Antibody variants against a bacterial helix-turn-helix domain protein

Target, a helix-turn-helix domain protein: MAKAPENFAETVKEVRQQLGLSQEELAHELGVSFSTINRWENSKTVPFKLARRQFEAFCVRMKEQGKLKHD

Starting antibody Fv: VH: EVQLVESGGGLVQPGGSLRLSCAASGFTFGEYEMNWVRQAPGKGLEWVGEINSKWIVYTTHYAESVKGRFTISRDDSKNSLYLQMNSLKTEDTAVYYCARVTLVRPPDGHFIDGLDPWGQGTTVTVSS VL: DIVMTQTPLSLSVTPGQPASISCKSSQSLVNAQGYDDLNWVLQKPGQSPQRLIYEASNRDSGVPDRFSGSGSGTDFTLKISRVEAEDVGVYYCMQDLGPETFGQGTKLEIK

Folding the sequences together gives this model.
């Protein structure tokens, strides 16, 4: 990673890119729609409580599996 | 073992300020949402606010009763959570707890969350 | 804010007898995954709160079988099949669907 993400949209994109996933593949992993992932990556808003906690849990799990680098 | 230890409580006059700290150990602090909850003497529990993990870019949310007066912050490099309390009122008198949001994913893939564990609490008394 | 209402606010129970606590929410607690975001928390005398039940009916690790949670939507119940001396404390229901709010608490005492 060249630098730490500055907002949620950048965070989602960086995580997806580290994992080698398309937006559709990430949507599948999280149990959300493709359009949800696309809005996250193209929006400056933070998702609702459940959705943000789902993403957080996914990141923690991927880091524990060695698939995601924590900076 | 996961531990949370609050500190910084004390006696302060109305209109004053106080900063609480919560020292975390036994887990990767920066990856978890953290909450403050308080309990007035002889009363029930009241949520104060939350600060999200780095994955959600540290966004914060507050109860209406404290919004504009209290600020939650964290320093992940020090495994520490903070509550800055300004313009204190007598109704802010309480034991203040920090709590971690625990996230578990069972085999069926849904997410389970809740406040666990809680710290031991630190007492704030706002009195003339 | 989601209002949580507990009844009764106080219980005095003979050891070995059952206890039951009701919690009602001002709106449905069913989340987008289809689960109830309802927790039960116990605060024993002189101690910090600890979680007992999550998702309305699931016991947390180390919580004895005599504790059970039930209900869905807006109506929830915590039952203790046989109250023991160590169960003394204040029981809160808490919702985690929106900004966390707690019931008033139910104080359990031994008669």
């Amino acid at each position: 990673m060249a630098k730490a993400p500055e907002n949620f949209a950048e965070t989602v994109k960086e995580v997806r890119q580290q994992l080698g996933l398309s937006q559709e593949e990430l949507a599948h992993e999280l149990g959300v729609s493709f359009s949800t992932i696309n809005r996250w990556e193209n929006s400056k808003t933070v998702p609702f409580k459940l959705a943000r906690r789902q993403f957080e849990a996914f990141c923690v799990r991927m880091k524990e599996q060695g698939k995601l680098k924590h900076d | 073992e996961v531990q949370l230890v609050e500190s910084g409580g004390g006696l302060v006059q109305p209109g004053g300020s106080l900063r609480l700290s919560c020292a975390a150990s036994g887990f990767t602090f920066g990856e978890y949402e953290m909450n403050w909850v308080r309990q007035a003497p002889g009363k029930g529990l009241e949520w104060v606010g939350e600060i999200n993990s780095k994955w959600i870019v540290y966004t914060t949310h507050y109860a209406e009763s404290v919004k504009g007066r209290f600020t939650i912050s964290r320093d992940d490099s020090k495994n520490s959570l903070y509550l800055q309390m300004n313009s204190l009122k007598t109704e802010d008198t309480a034991v203040y707890y920090c709590a971690r949001v625990t996230l578990v994913r069972p085999p069926d893939g849904h997410f389970i969350d809740g406040l666990d564990p809680w710290g031991q609490g630190t007492t704030v008394t706002v009195s003339s | 804010d989601i209002v949580m209402t507990q009844t009764p606010l106080s219980l005095s129970v003979t050891p070995g007898q059952p206890a039951s606590i009701s919690c009602k929410s001002s709106q449905s607690l069913v989340n987008a995954q289809g689960y109830d975001d309802l927790n039960w928390v116990l605060q024993k005398p002189g101690q910090s709160p600890q979680r007992l039940i999550y998702e309305a009916s699931n016991r947390d690790s180390g919580v004895p079988d005599r504790f059970s949670g039930s209900g869905s939507g807006t109506d929830f119940t915590l039952k203790i099949s046989r109250v023991e001396a160590e169960d003394v404390g204040v029981y809160y229901c808490m919702q985690d669907l929106g900004p966390e709010t707690f019931g008033q608490g139910t104080k359990l005492e031994i008669k």

The site is mostly helical. It includes the basic residues Lys49, Arg52, Arg53, Arg61 and Lys63, the acidic Glu56, and nonpolar residues such as Phe8, Val15, Leu50 and Ala57. Antibody residues are marked HC (heavy chain) or LC (light chain), and unmarked residues belong to the target. Numbering runs sequentially along each chain shown.

All structures here are modeled, and every statement about binding is a prediction drawn from the modeled interface, not a measurement. Each variant is made from, and compared with, the working design, meaning the best so far.

Variant 1. What happens with HC Val57Ala/Phe111Leu, in CDR-H2 and CDR-H3? Prediction: computed binding goes up, and this becomes the working design. HC Ala57 lies against Asn7 and Phe8, as valine does. HC Leu111 keeps the phenylalanine's contact with Gln54 and trades Ala57 for Arg53, while LC Gln33 gains a hydrogen bond to Gln54. Smaller nonpolar side chains may fit more easily, but neither mutation can take the credit alone.

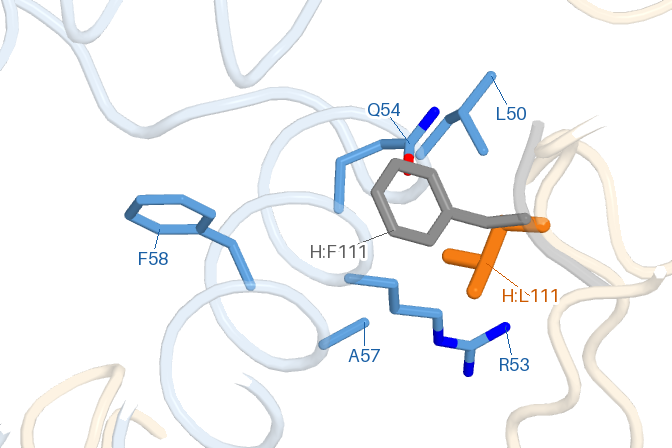
HC Phe111Leu beside Leu50, Arg53, Gln54 and Ala57, with the old side chain gray, the new one orange and target residues blue. Here and below, any dashes link polar atoms that lie close in one sampled model; only those that persist from model to model count as bonds in the text.

Variant 2. How does the design fare with HC Leu103Tyr/Leu111Thr, both in CDR-H3? Prediction: computed binding goes down, and both leucines stay. HC Tyr103 hydrogen-bonds to Glu56 but gives up the leucine's packing against Arg53. HC Thr111 rests on Ala57 instead of Arg53 and Gln54. Losing nonpolar cover around Arg53 may outweigh the new polar contacts, though the two mutations are not separated here.

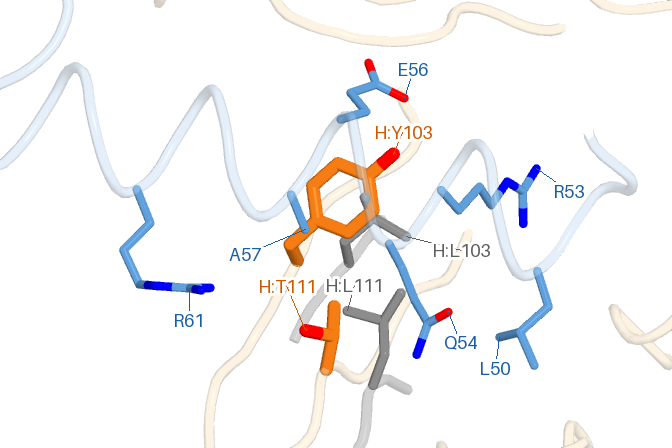
HC Leu103Tyr/Leu111Thr near target Arg53, Gln54, Glu56 and Ala57.

Variant 3. What does HC Arg105Leu do in CDR-H3? Prediction: it is expected to boost binding, and it is carried forward. The arginine holds a positive charge close to Arg61, whereas leucine packs against both Ala57 and Arg61. HC Leu111 also picks up Leu50. The likely explanation is that charge repulsion gives way to nonpolar contact, which the alanine methyl group and the hydrocarbon stem of Arg61 can both offer.

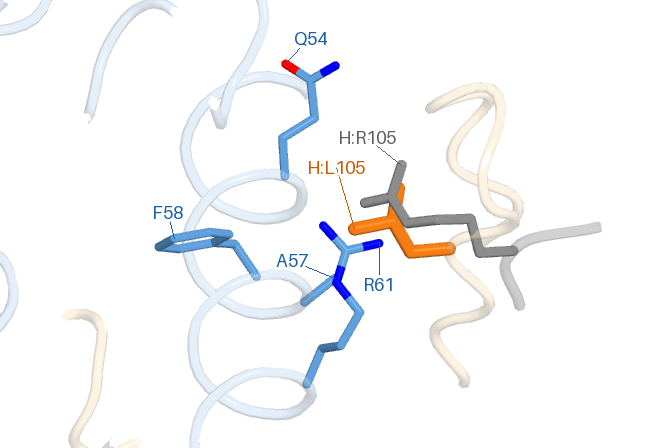
HC Arg105Leu with target Gln54, Ala57, Phe58 and Arg61.

Variant 4. What follows from LC Ala32Gly, in CDR-L1? Prediction: computed binding is about the same, and the working design keeps alanine. Either residue only grazes Leu50, so the methyl group seems to contribute little to the interface.

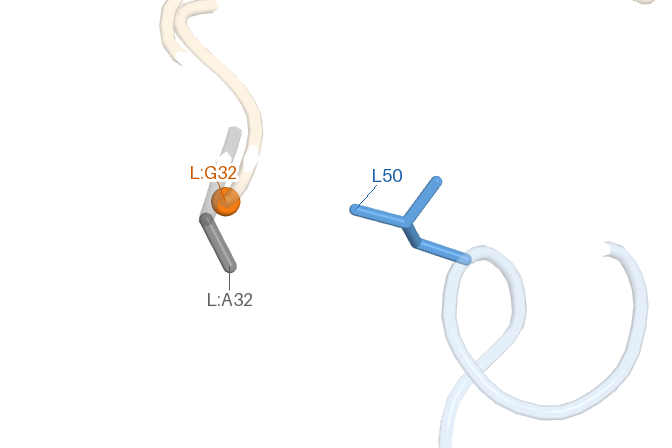
LC Ala32Gly next to target Leu50.

Variant 5. What is the effect of HC Ser53Phe, in CDR-H2? Prediction: computed binding goes down sharply, so serine stays. HC Ser53 holds Glu56 through hydrogen bonds, including one involving backbone. Phenylalanine still lies against Glu56 but loses that bonding, and neighboring HC Asn52 leaves Arg52 to bond with Glu56. A bulky ring apparently disrupts a polar network that suits a small hydroxyl side chain.

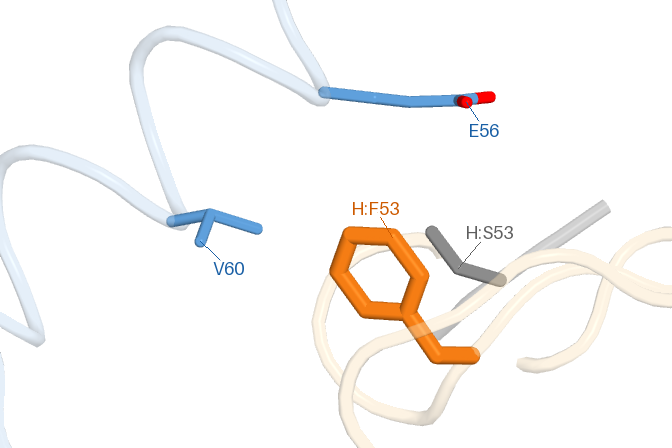
HC Ser53Phe with target Glu56 and Val60.

Variant 6. What comes of HC Glu31Asp/Ile56Glu, in CDR-H1 and CDR-H2? Prediction: the variant is expected to bind far more weakly and is set aside. In the working design, HC Glu31 touches Val60 and forms a salt bridge with Lys63, while HC Ile56 sits against Phe8, Arg52 and Glu56. The variant cannot be placed reliably on the target, so its contacts are unknown. A carboxylate beside Phe8 and the target's own Glu56 could be costly, but that is conjecture.

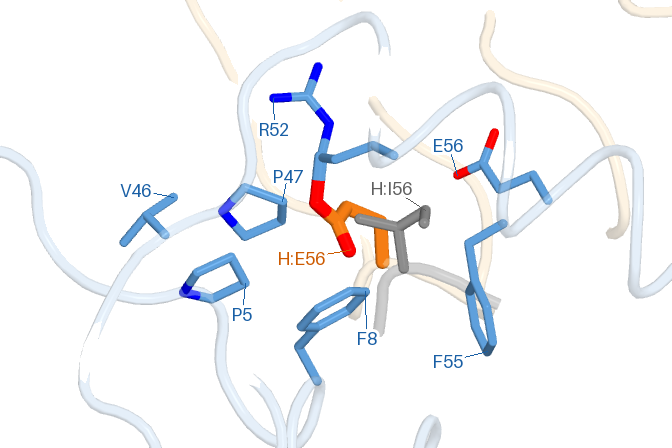
HC Ile56Glu with target Phe8, Val46, Arg52, Phe55 and Glu56.

Variant 7. How does binding respond to HC Asn52Leu/Pro106Glu, in CDR-H2 and CDR-H3? Prediction: computed binding holds roughly level, and neither mutation is kept. HC Leu52 retains the asparagine's packing against Arg52 without its hydrogen bond, and added packing by HC Glu33 and HC Trp55 may compensate. HC position 106 makes only glancing contact with Arg61 in either form.

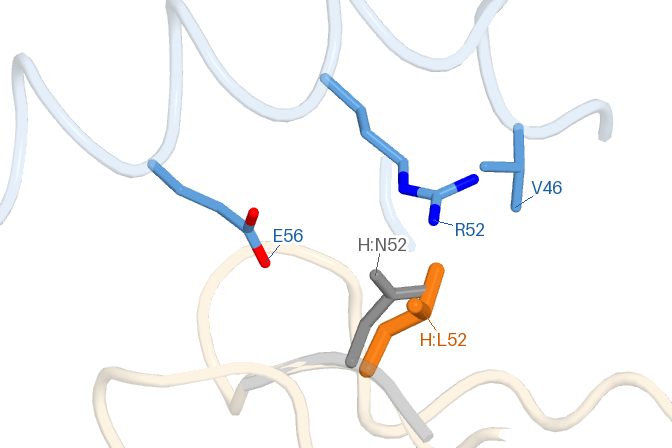
HC Asn52Leu near target Val46, Arg52 and Glu56.

Variant 8. What does HC Leu103Tyr do by itself? Prediction: it is expected to diminish binding, and leucine remains. Tyrosine meets the same three residues, Arg53, Glu56 and Ala57, and adds a hydrogen bond to Glu56. However, HC Glu33 loses its salt bridge with Arg52, HC Glu31 leaves Val60, and HC Thr59 leaves Val46. The larger ring may unsettle its surroundings, a cost that could also contribute to variant 2.

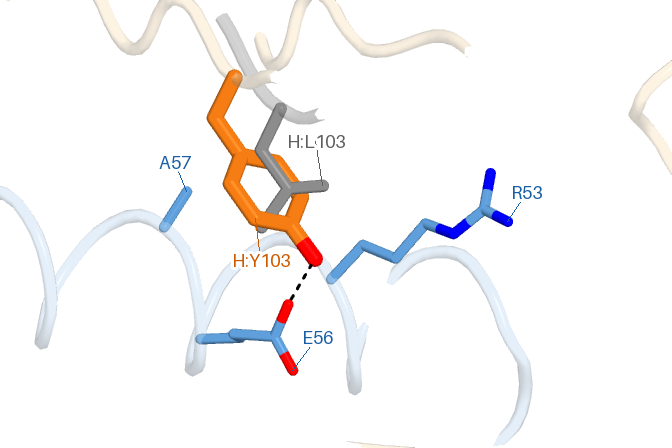
HC Leu103Tyr with target Arg53, Glu56 and Ala57.

Variant 9. What happens with HC Glu31Asp/LC Glu100Val, in CDR-H1 and CDR-L3? Prediction: the variant is expected to bind more tightly and becomes the working design. HC Asp31 preserves the Val60 contact and the Lys63 salt bridge. LC Val100 gives up the glutamate's bridges to Lys49 and Arg53, but both keep other acidic partners, and HC Glu50 now reaches Lys49. Thinning a crowded group of acids may help, although neither mutation is tested alone. Since HC Asp31 is tolerated here, HC Ile56Glu is the likelier cause of the drop in variant 6.

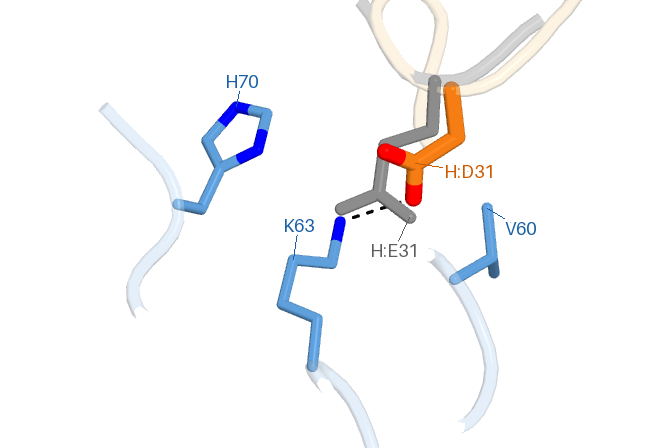
HC Glu31Asp beside target Val60, Lys63 and His70.

Variant 10. How does the design fare with HC Ile56Gln/Leu105Tyr, in CDR-H2 and CDR-H3? Prediction: computed binding goes down steeply, and the pair is dropped. HC Gln56 hydrogen-bonds to Arg52 and Glu56 but loses the isoleucine's packing against Val46 and Glu56. HC Tyr105 stays against Arg61, without the leucine's backbone hydrogen bond there or its Ala57 contact. The new polar bonds apparently fail to repay the lost fit, and either mutation could be responsible.

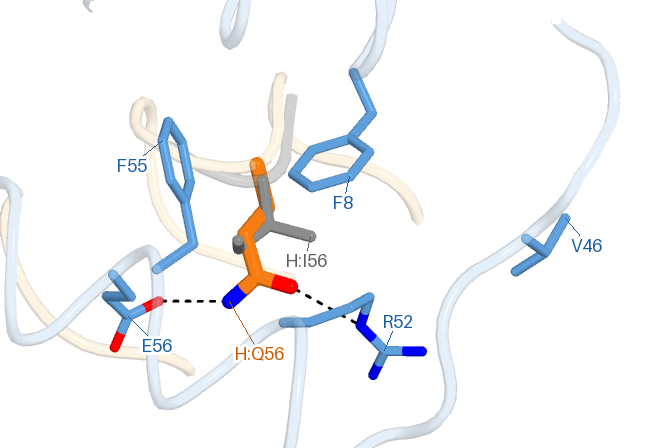
HC Ile56Gln among target Phe8, Val46, Arg52, Phe55 and Glu56.

Variant 11. What is the effect of HC Thr28Val/LC Asp96Trp, in CDR-H1 and CDR-L3? Prediction: the pair is expected to diminish binding and is not kept. LC Asp96 forms salt bridges with Lys49 and Arg53, whereas tryptophan only leans on Arg53, and HC Val101 loses its own contact with that arginine. HC position 28 hardly reaches Lys63 before or after, so the lost charge pairing is the more probable cause.

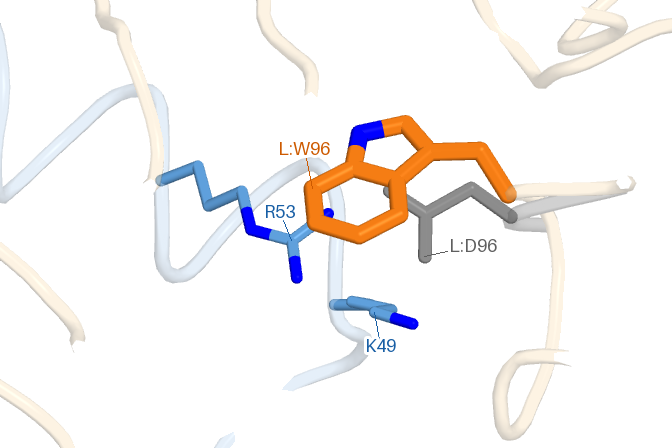
LC Asp96Trp with target Lys49 and Arg53.

Variant 12. What follows from HC Glu50Asp/Ala57Phe, both in CDR-H2? Prediction: computed binding goes down, leaving the working design as it is. HC Glu50 bridges to both Lys49 and Arg52, but the shorter aspartate reaches only Arg52. HC Phe57 adds Glu6 to the alanine's contacts with Asn7 and Phe8, while HC Thr59 comes away from Val46. Reduced reach, added bulk or both may account for the result.

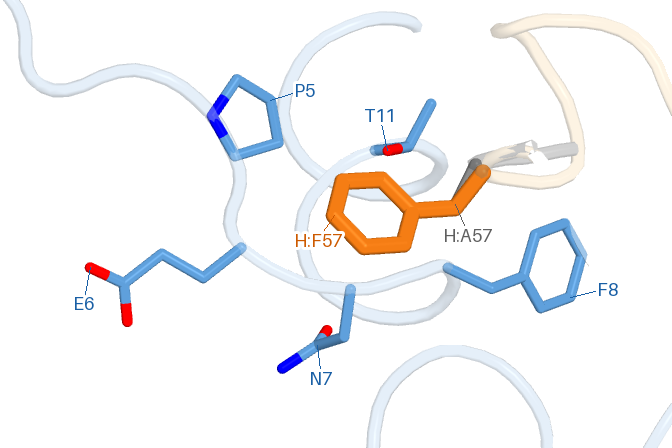
HC Ala57Phe near target Glu6, Asn7, Phe8 and Thr11.

Variant 13. What does HC Ile56Ala do in CDR-H2? Prediction: the variant is expected to bind more weakly, so isoleucine stays. Alanine still meets Arg52 and Glu56 but no longer reaches Phe8 or Val46, and the bridge from HC Glu50 to Lys49 disappears. This single mutation suggests that nonpolar bulk matters here, in keeping with the polar replacements in variants 6 and 10.

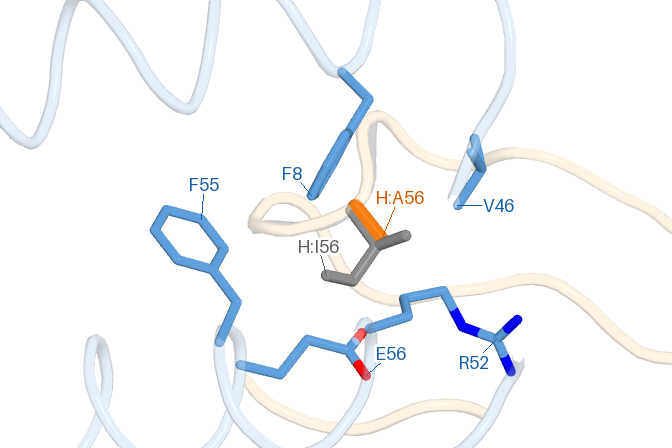
HC Ile56Ala with target Phe8, Val46, Arg52, Phe55 and Glu56.

Variant 14. What comes of LC Leu97Phe/Pro99Ser, both in CDR-L3? Prediction: there is little change in computed binding, and neither mutation is adopted. Old and new residues alike only skim Lys49. HC Trp55 gains a contact with His70, with no evident benefit.

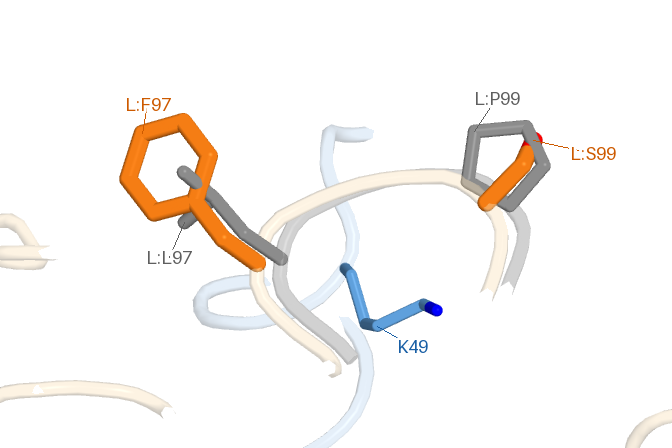
LC Leu97Phe/Pro99Ser beside target Lys49.

Variant 15. How does binding respond to HC Leu103Thr, in CDR-H3? Prediction: computed binding stays about level, and leucine is retained. Threonine largely withdraws from Arg53, Glu56 and Ala57, and HC Leu105 loses its backbone hydrogen bond to Arg61. The contacts do not explain why these losses cost so little. Taken with variant 8, the result suggests that this position tolerates a smaller side chain better than a larger one.

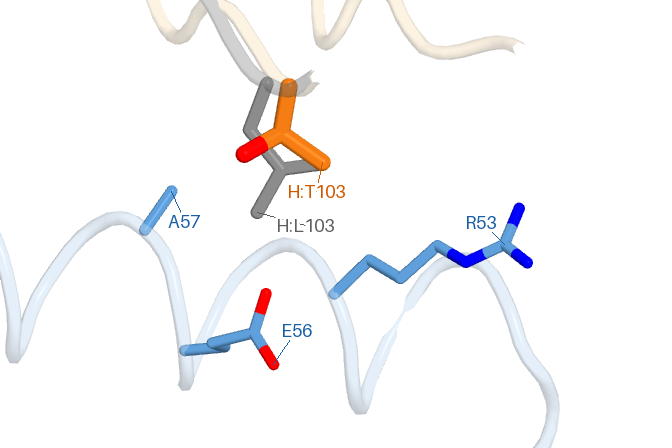
HC Leu103Thr near target Arg53, Glu56 and Ala57.

Variant 16. What happens with HC Pro106Gln/LC Leu97Gln, in CDR-H3 and CDR-L3? Prediction: computed binding is essentially unchanged, and the working design stands. Like the residues they replace, HC Gln106 just brushes Arg61 and LC Gln97 just brushes Lys49. As in variants 7 and 14, these positions appear peripheral.

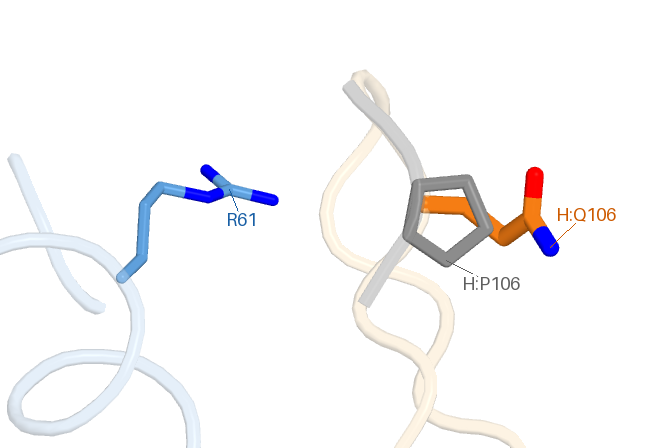
HC Pro106Gln next to target Arg61.

Variant 17. What is the effect of HC Asp31Ile/Leu105Met, in CDR-H1 and CDR-H3? Prediction: the pair is expected to diminish binding greatly and is set aside. HC Ile31 lies against Val60, Lys63 and His70 but cannot form the aspartate's salt bridge. HC Met105 keeps Ala57 and gains Phe58, while losing the leucine's packing and backbone hydrogen bond at Arg61. HC Glu50 also parts from Lys49. Both mutations remove contacts, so either may contribute.

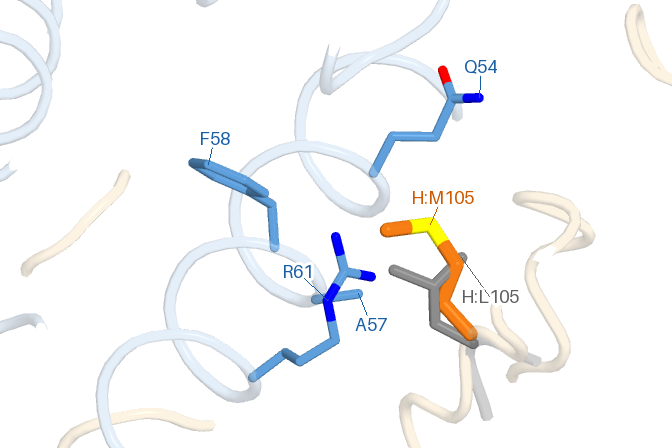
HC Leu105Met with target Gln54, Ala57, Phe58 and Arg61.

Variant 18. How does the design fare with HC Asp31Leu/LC Pro99Gln, in CDR-H1 and CDR-L3? Prediction: computed binding goes down a long way, and neither mutation is kept. HC Leu31 touches Val60 and Lys63 without the salt bridge, while LC position 99 remains at the fringe of Lys49. Elsewhere, HC Glu50 loses Lys49 and HC Leu105 loses its packing against Arg61. Together with variant 17, this points to the missing acid at HC position 31 as the likely cause.

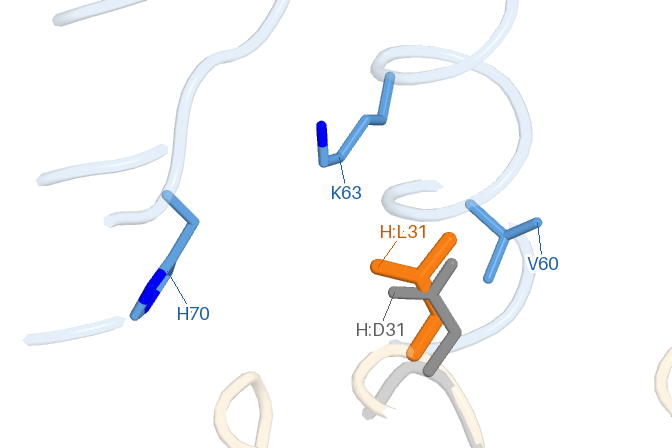
HC Asp31Leu beside target Val60, Lys63 and His70.

The best design overall is variant 9, which carries HC Glu31Asp/Val57Ala/Arg105Leu/Phe111Leu and LC Glu100Val. It is predicted to bind far more tightly than the start, and its interface is modeled with confidence.

Final design: VH: EVQLVESGGGLVQPGGSLRLSCAASGFTFGDYEMNWVRQAPGKGLEWVGEINSKWIAYTTHYAESVKGRFTISRDDSKNSLYLQMNSLKTEDTAVYYCARVTLVLPPDGHLIDGLDPWGQGTTVTVSS VL: DIVMTQTPLSLSVTPGQPASISCKSSQSLVNAQGYDDLNWVLQKPGQSPQRLIYEASNRDSGVPDRFSGSGSGTDFTLKISRVEAEDVGVYYCMQDLGPVTFGQGTKLEIK

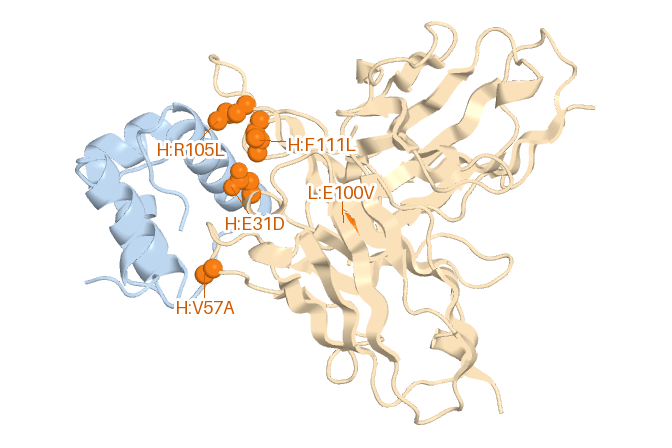
The whole final complex, with the target pale blue, the antibody pale orange and side chains that differ from the start as orange spheres.

The predictions favor well-placed acids facing this target's basic residues: HC Asp31 for Lys63, and HC Glu33, HC Glu50, HC Asp113 and LC Asp96 for the cluster of Lys49, Arg52 and Arg53. Not every acid is needed, as LC position 100 shows. Beside Arg61, they prefer leucine to arginine at HC position 105. They also favor small, hydrogen-bonding HC Ser53 at Glu56 and nonpolar HC Ile56 against Phe8 and Val46. HC Trp55 covers Val15, Glu56, Cys59 and Leu68, though it is never varied, and HC Ala57 and HC Leu111 are supported as a pair.

The predictions argue against aromatic bulk at HC positions 53 and 103 and against shrinking HC Ile56. On the less direct evidence of paired mutations, they also discourage polar residues at HC position 56 and nonpolar replacements for HC Asp31 or LC Asp96. The changes tried at the rim, at HC position 106 and LC positions 32, 97 and 99, offer no predicted gain.